The target is a beta/gamma crystallin from Pseudonocardiaceae: MKSSFRSVVRGVAISSALGAALVLGQAGIAQAATPGVFKLCSGGNFDSFATFTERGGFSTFVVRRGTCQSFKYGGNHAERVDIKVANSDRYIGSLSYDGRVGANVRTVNGPSFYTF

The starting binder is a 121-residue nanobody: EVQLVESGGGLVQAGGSLRLSCAASGRTSRILIMGWFRQAPGKERTFVARIRMDYDFTYYADSVKGRFTISRDNAKNTVYLQMNSLKPEDTAIYYCAAQVFYPDEEPKRYWGQGTQVTVSS

Co-folded model of the target and the binder:
């Protein structure tokens, strides 16, 4: 018997009561990013790096496929960061990075990326 | 701290070649990237070529691909820009740049003083 949260409780977003807890647990994803930290994971079949265009255009180390690297790049405003393929300098896309919040980025085949 | 000294600029006729050199000195062990930028009169400084130390790969602006080659000599902490098939539009001050990695802070970029390249028709 499972009178707790495993019952077929709410189908809809539902997930509400315990689902709210589950949603909150998943919403804890927002806490995955660490203030002052830019994290880049190369999740596709290519190595990647990021360029901070508003900070003199510097680049991160190349992050080898299958690995992640964190960079302590603070900041006090949102700025454009470009994500690129390492072996061709191919531009994948950009994100808005705010060092007060941090960001986690994972590249994937496409090429593309998402934040997590 | 890193210092960069460019050399090899000069006056050359269109179709000619020049080789620029950039010698790095100081705390060079943390240099991550070296490369070249150029600035024509009245224009913004633009990227030309760079070479990475952590990935062993070279990168070029589209306007110079096939004509310019960047290379390095790690023993001398020096990078070179071989410029072939020069055109008047390549006329600019060429700046060497180095990006130096520091743990726990953002990288720093250092610039040389520039060397003039003038391509006459």
């Amino acid at each position: 018997m499972k009178s707790s949260f495993r019952s077929v409780v709410r189908g809809v977003a539902i997930s509400s009561a315990l689902g709210a807890a589950l949603v909150l647990g998943q919403a804890g994803i927002a806490q995955a990013a660490t203030p002052g930290v830019f994290k880049l994971c190369s999740g596709g079949n290519f190595d990647s790096f990021a360029t901070f265009t508003e900070r003199g255009g510097f680049s991160t180390f190349v992050v080898r496929r299958g690995t992640c690297q964190s960079f302590k790049y603070g900041g006090n405003h949102a700025e454009r960061v470009d994500i690129k393929v390492a072996n061709s300098d191919r531009y994948i896309g950009s994100l808005s990075y705010d060092g007060r919040v941090g960001a986690n980025v994972r590249t994937v085949n496409g090429p593309s990326f998402y934040t997590f | 701290e890193v210092q960069l000294v460019e050399s090899g600029g000069g006056l050359v006729q269109a179709g000619g070649s020049l080789r620029l050199s950039c010698a790095a000195s100081g705390r060079t062990s943390r240099i991550l990237i070296m490369g070249w930028f150029r600035q024509a009169p009245g224009k913004e400084r633009t990227f030309v070529a760079r070479i990475r130390m952590d990935y062993d790969f070279t990168y070029y602006a589209d306007s110079v691909k096939g004509r310019f080659t960047i290379s390095r000599d790690n023993a001398k902490n020096t990078v070179y820009l071989q410029m072939n098939s020069l055109k008047p539009e390549d006329t600019a001050i060429y700046y060497c740049a180095a990006q130096v990695f520091y743990p726990d802070e953002e990288p720093k970029r250092y610039w040389g003083q520039g060397t003039q390249v003038t391509v006459s028709s």

The site centered on the target's loop from R55 to R64, which offered the hydrophobic side chains of F58, F61 and V62 along with exposed backbone. Around it lay D47, F49, K72, Y73 and the stretch from K84 to D89. Numbering is sequential along each chain, with no antibody scheme. All structures and effects on binding were computed rather than measured.

The first trial was D54Y in the binder's CDR2, where aspartate touched target F61 and V62 and hydrogen-bonded to V62's backbone. Relative to the baseline (the best design so far), predicted binding deteriorated sharply. No reliable pose emerged, perhaps because the bulky ring could not reproduce that short-range bond.

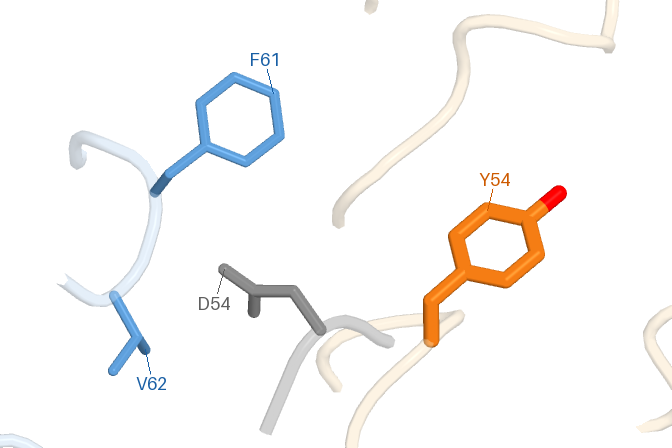
D54Y near target F61 and V62, with the old side chain gray, the new one orange and target residues blue. Only one of the repeated predictions is pictured each time, with dashes for its possible hydrogen bonds; the text follows the consensus of the predictions, so the two can differ.

Next came Y55H/F57Y/F101K. In CDR2, Y55 hydrogen-bonded to target D47 and lay against V62, R64, A86 and N87. Binder F57 touched target N87, and CDR3's F101 met target F61. With these mutations, the binder was predicted to grip far worse. It could not be placed reliably, and no single mutation can be blamed.

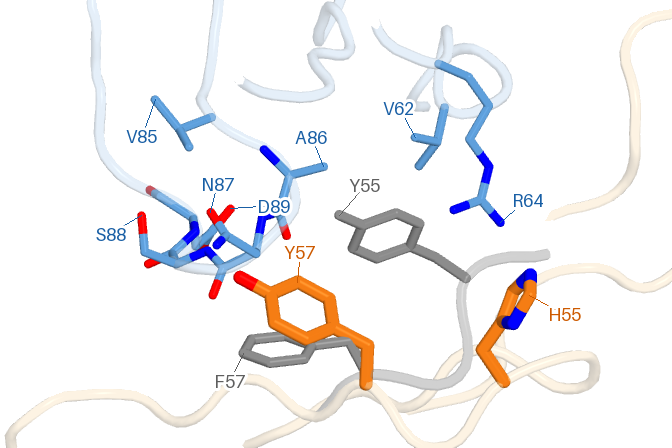
Y55H and F57Y on the earlier pose, near target V62, R64 and N87.

D54L revisited the aspartate beside target F61 and V62. Its computed effect on binding was strongly negative. The pose was again uncertain, suggesting that a small polar residue suited this spot better than a greasy one.

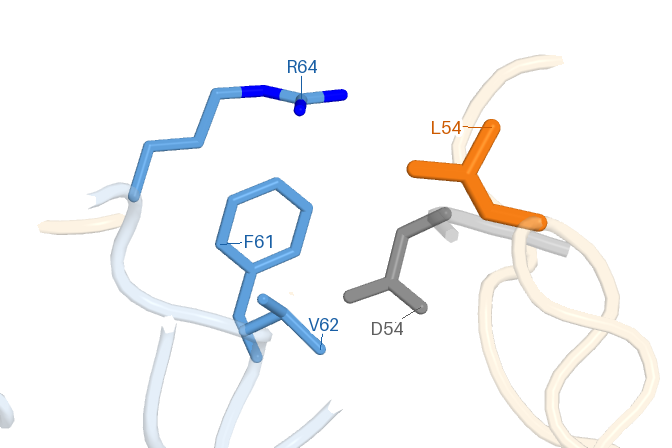
D54L near target F61, V62 and R64.

E106D shortened a CDR3 glutamate that formed a salt bridge with target R55 and touched F58 and Y73. It produced weaker predicted binding. The bridge survived but both aromatic contacts went, so glutamate's extra methylene probably supplied useful packing.

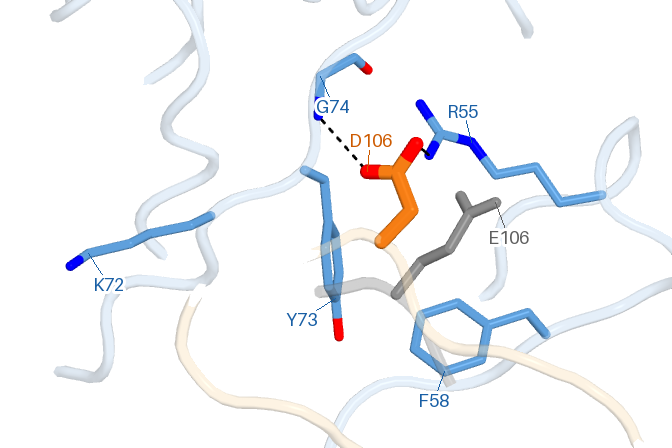
E106D near target R55, F58 and Y73.

R52V/Y55M/F101W altered CDR2's R52, which hydrogen-bonded to target T60's backbone and touched V62, along with the tyrosine facing target D47 and the phenylalanine on target F61. Predicted affinity fell steeply. There was no dependable pose, and the three effects could not be separated.

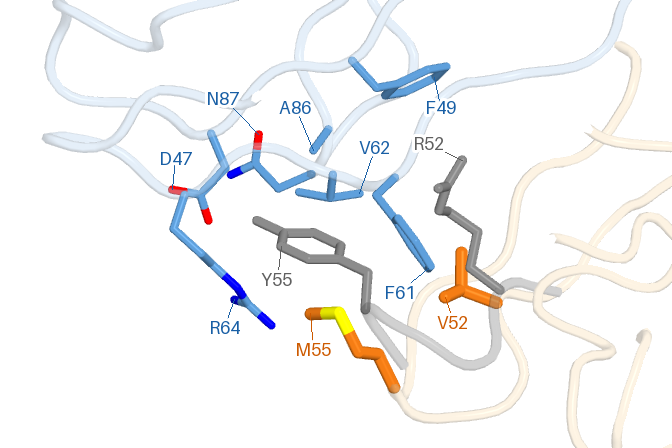
Y55M and R52V on the earlier pose, near target D47, F61 and V62.

Q99V replaced a CDR3 glutamine that rested on target F58 and S59 and hydrogen-bonded to the latter's backbone. Against the baseline, modelled binding deteriorated greatly. No clear pose formed, plausibly because short, branched valine lacks both the reach and the amide.

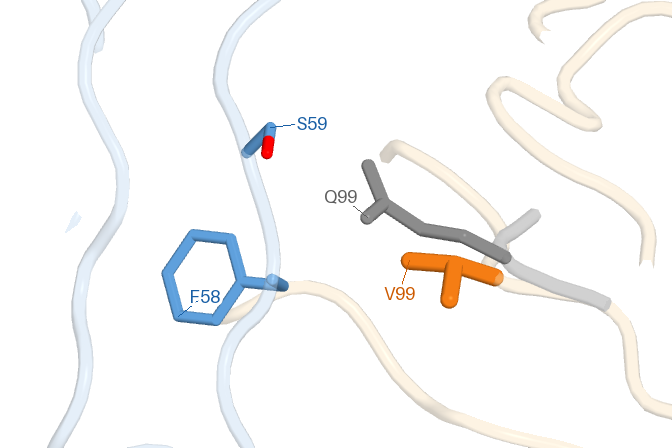
Q99V near target F58 and S59.

T28I changed a CDR1 residue with no lasting target contact. The binder was expected to grip about the same, and the baseline stayed. Isoleucine found no partner either, and a few contacts elsewhere shifted to no net effect.

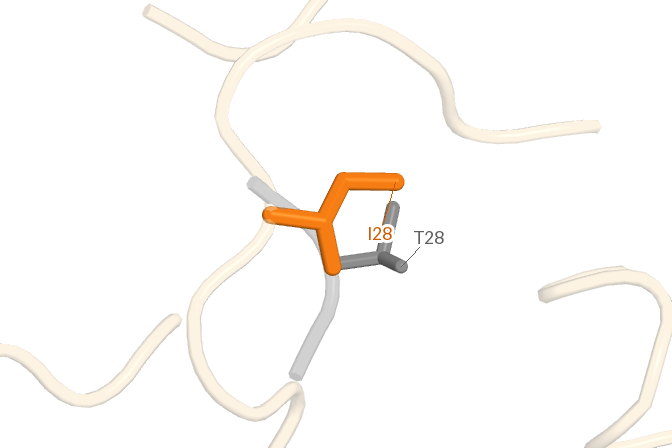
T28I, with the old binder laid onto the new pose and no target residue nearby.

R52V was then tried alone, removing the arginine beside target T60 and V62. Its predicted effect was strongly negative. No trustworthy pose remained, and valine may simply have been too small to fill the space.

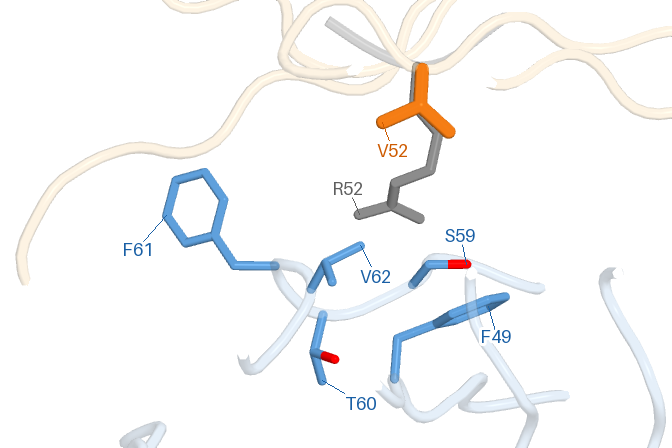
R52V on the earlier pose, near target F49, T60, F61 and V62.

R52F exchanged the same arginine, with its bond to target T60, for an aromatic ring. It produced far tighter predicted binding and became the baseline. The pose shifted, and the ring settled against target F49, F61 and V62, a hydrophobic patch that probably suited a large nonpolar partner. Binder R50 gained a bond to target G57's backbone but lost its salt bridge with D89, while binder D54 lost its bond to target V62.

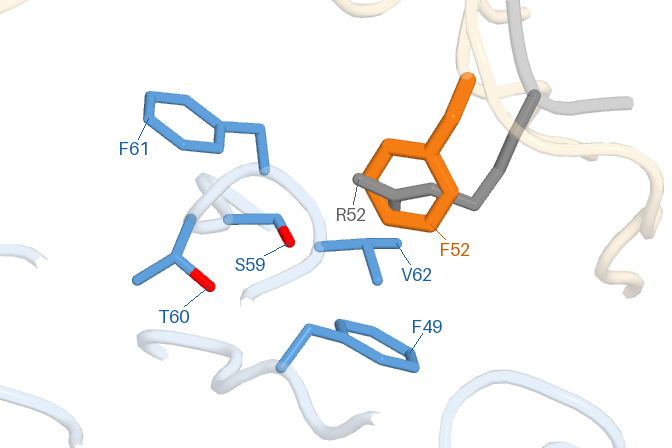
R52F near target F49, F61 and V62.

On this new baseline, D104Y changed a CDR3 aspartate whose backbone hydrogen-bonded to target K72. Computed affinity fell sharply. With no reliable pose the cause is unclear, though losing a negative charge near that lysine may have mattered.

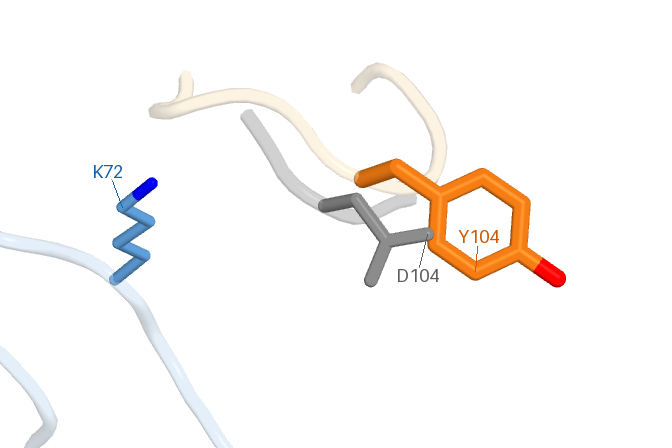
D104Y near target K72.

P103E swapped the neighboring proline, which had no stable target contact. Predicted binding persisted essentially unchanged, so the baseline stood. The glutamate also stayed clear of the target, which probably explains the tolerance.

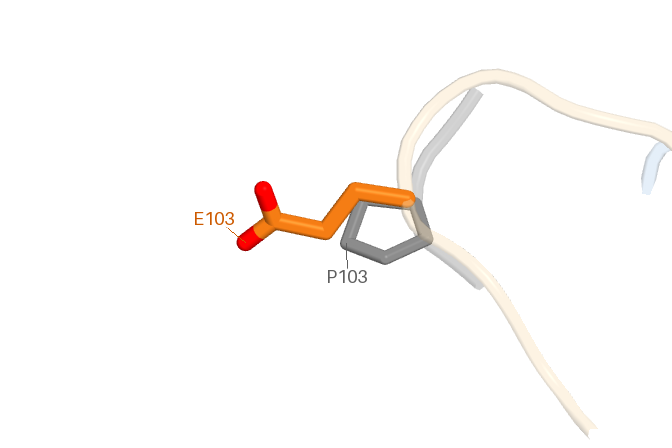
P103E, with no target residue nearby.

R30D/I31H/P103E combined that mutation with two in CDR1, all at positions without steady contacts. This binder was predicted to grip better, and all three were carried forward. H31 now lay against target F61, although binder L32, I33 and F37 lost contacts. The histidine is a plausible cause, since P103E alone had been neutral, but it was never separated from R30D.

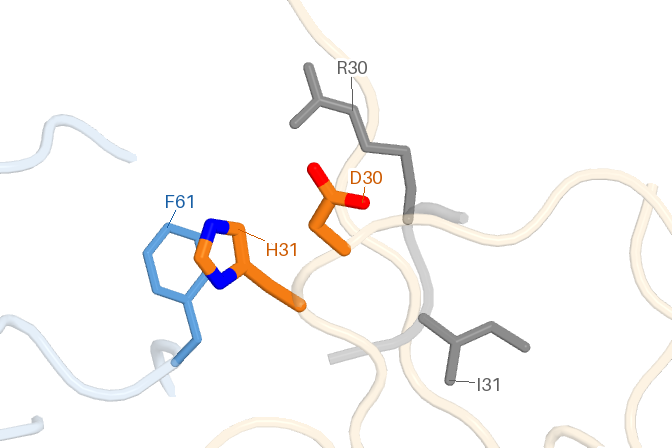
I31H and R30D with target F61, the old binder laid onto the new pose.

Y55F removed the hydroxyl from the binder tyrosine that bonded to target D47 and touched V62, R64, A86 and N87. The modelled effect on binding was negative. Phenylalanine kept only V62 and R64, suggesting that the hydroxyl held the ring in place for its other contacts.

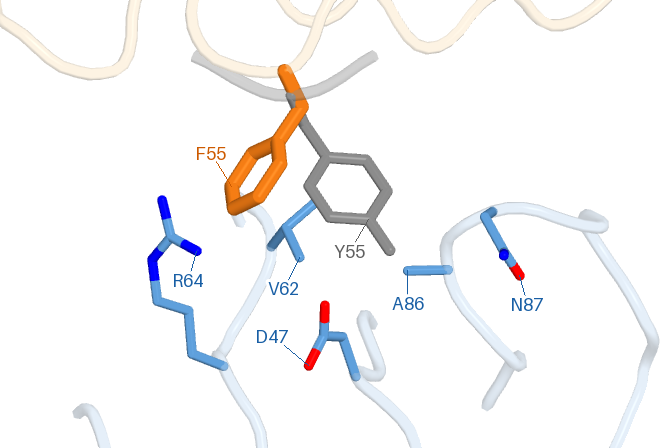
Y55F near target D47, V62, R64, A86 and N87.

Q99I replaced the glutamine that by now touched target F58 and hydrogen-bonded to Y73 and the S59 backbone. The result was weaker predicted binding. Isoleucine kept F58 but made neither bond. As with valine, a branched nonpolar side chain seemed a poor substitute for a flexible polar one.

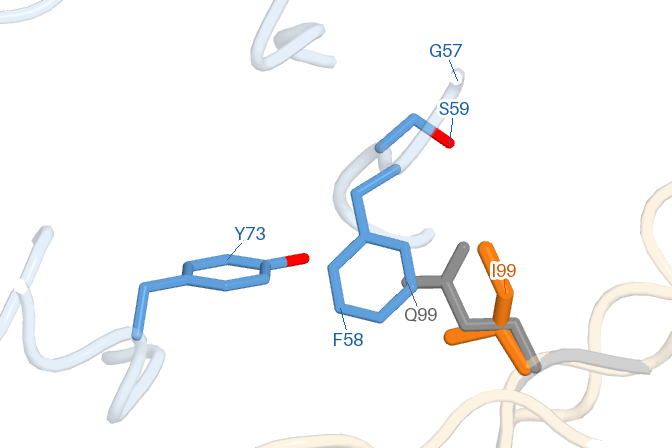
Q99I near target F58, S59 and Y73.

Y55E put an acid in place of the tyrosine bonded to target D47. Expected affinity fell a long way. Glutamate touched target V62 and formed a salt bridge with R64, but lost D47, A86 and N87. The bridge apparently could not replace the ring, and D47 may have repelled the new charge.

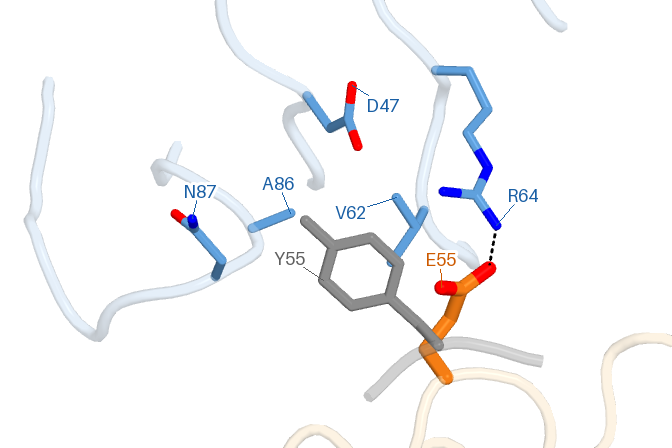
Y55E near target D47, V62 and R64.

I33P changed a CDR1 isoleucine that only grazed target S59, T60 and F61. Predicted binding improved, and the mutation joined the baseline. Proline sat against target F61, and binder R50 gained a hydrogen bond to target S59, while binder Q99 and R109 each lost a bond to the target's backbone. The rigid ring may have steadied CDR1 against the target.

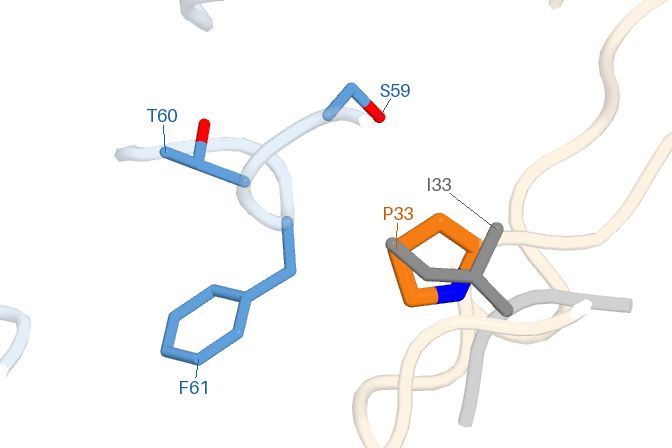
I33P near target S59, T60 and F61.

Y55L/D104G/P107V replaced the tyrosine at target D47, an aspartate now salt-bridged to target K72, and a CDR3 proline on target Y73. The binder's modelled grip was far worse. No credible pose remained. Losing the tyrosine probably contributed, given the single mutations there, but the other two may have hurt as well.

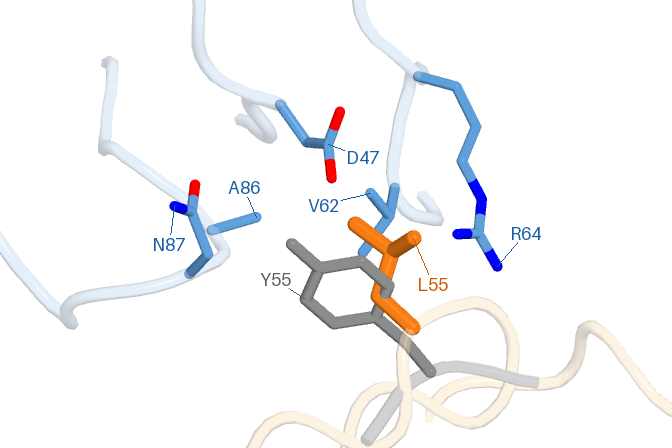
Y55L on the earlier pose, near target D47, V62 and R64.

A98L/F101W/E106L lay wholly in CDR3. The alanine brushed target F58, the phenylalanine touched T60, F61 and F71, and the glutamate paired with R55 and met Y73. The predicted effect was strongly negative. The binder could not be placed with confidence. Crowding and a lost salt bridge are possible causes, but neither was isolated.

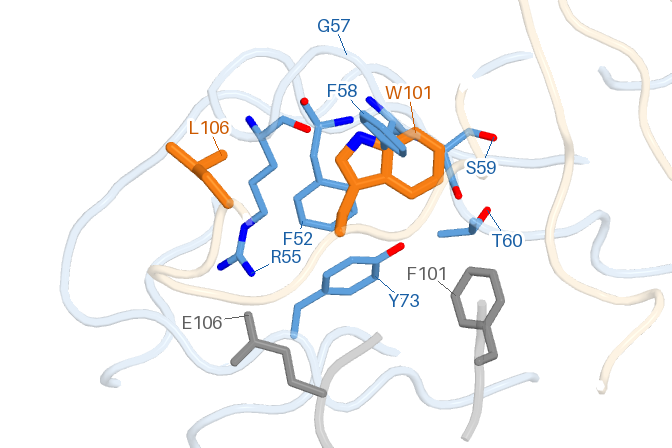
F101W and E106L on the earlier pose, near target R55, F58, T60 and Y73.

The best design overall carried R30D/I31H/I33P/R52F/P103E, had a confidently modelled interface, and was predicted to bind far better than the start: EVQLVESGGGLVQAGGSLRLSCAASGRTSDHLPMGWFRQAPGKERTFVARIFMDYDFTYYADSVKGRFTISRDNAKNTVYLQMNSLKPEDTAIYYCAAQVFYEDEEPKRYWGQGTQVTVSS

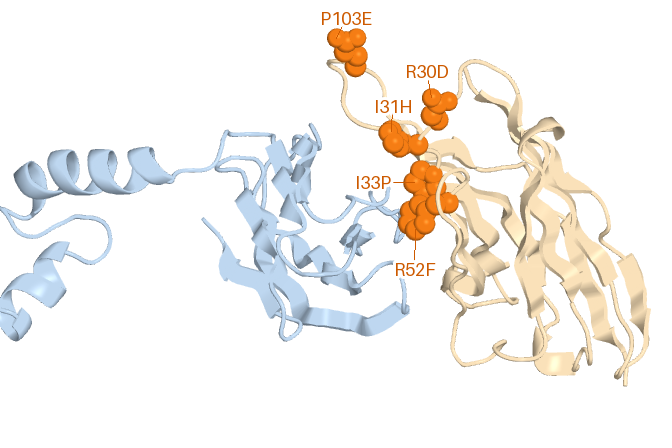
The final complex, with the target pale blue, the binder pale orange and the mutated side chains as orange spheres.

The predictions favor a binder that covers this target's hydrophobic residues with rings. The clearest gain came from phenylalanine at binder position 52, against target F49, F61 and V62. Binder P33 also helped, joining H31 and F101 around target F61.

Around that core, the predictions favor polar side chains of the right length: tyrosine at 55 with its hydroxyl toward target D47, glutamine at 99 beside target F58, aspartate at 104 near target K72, and glutamate at 106 reaching target R55 and Y73. Aspartate was also preferred at 54, though it was tested only in the starting design.

They argue against valine at 52, bulky or greasy residues at 54, branched hydrophobics at 99, tyrosine at 104, a shorter acid at 106, and giving up either the ring or the hydroxyl at 55. Single mutations at binder positions 28 and 103, which made no steady contact, changed little.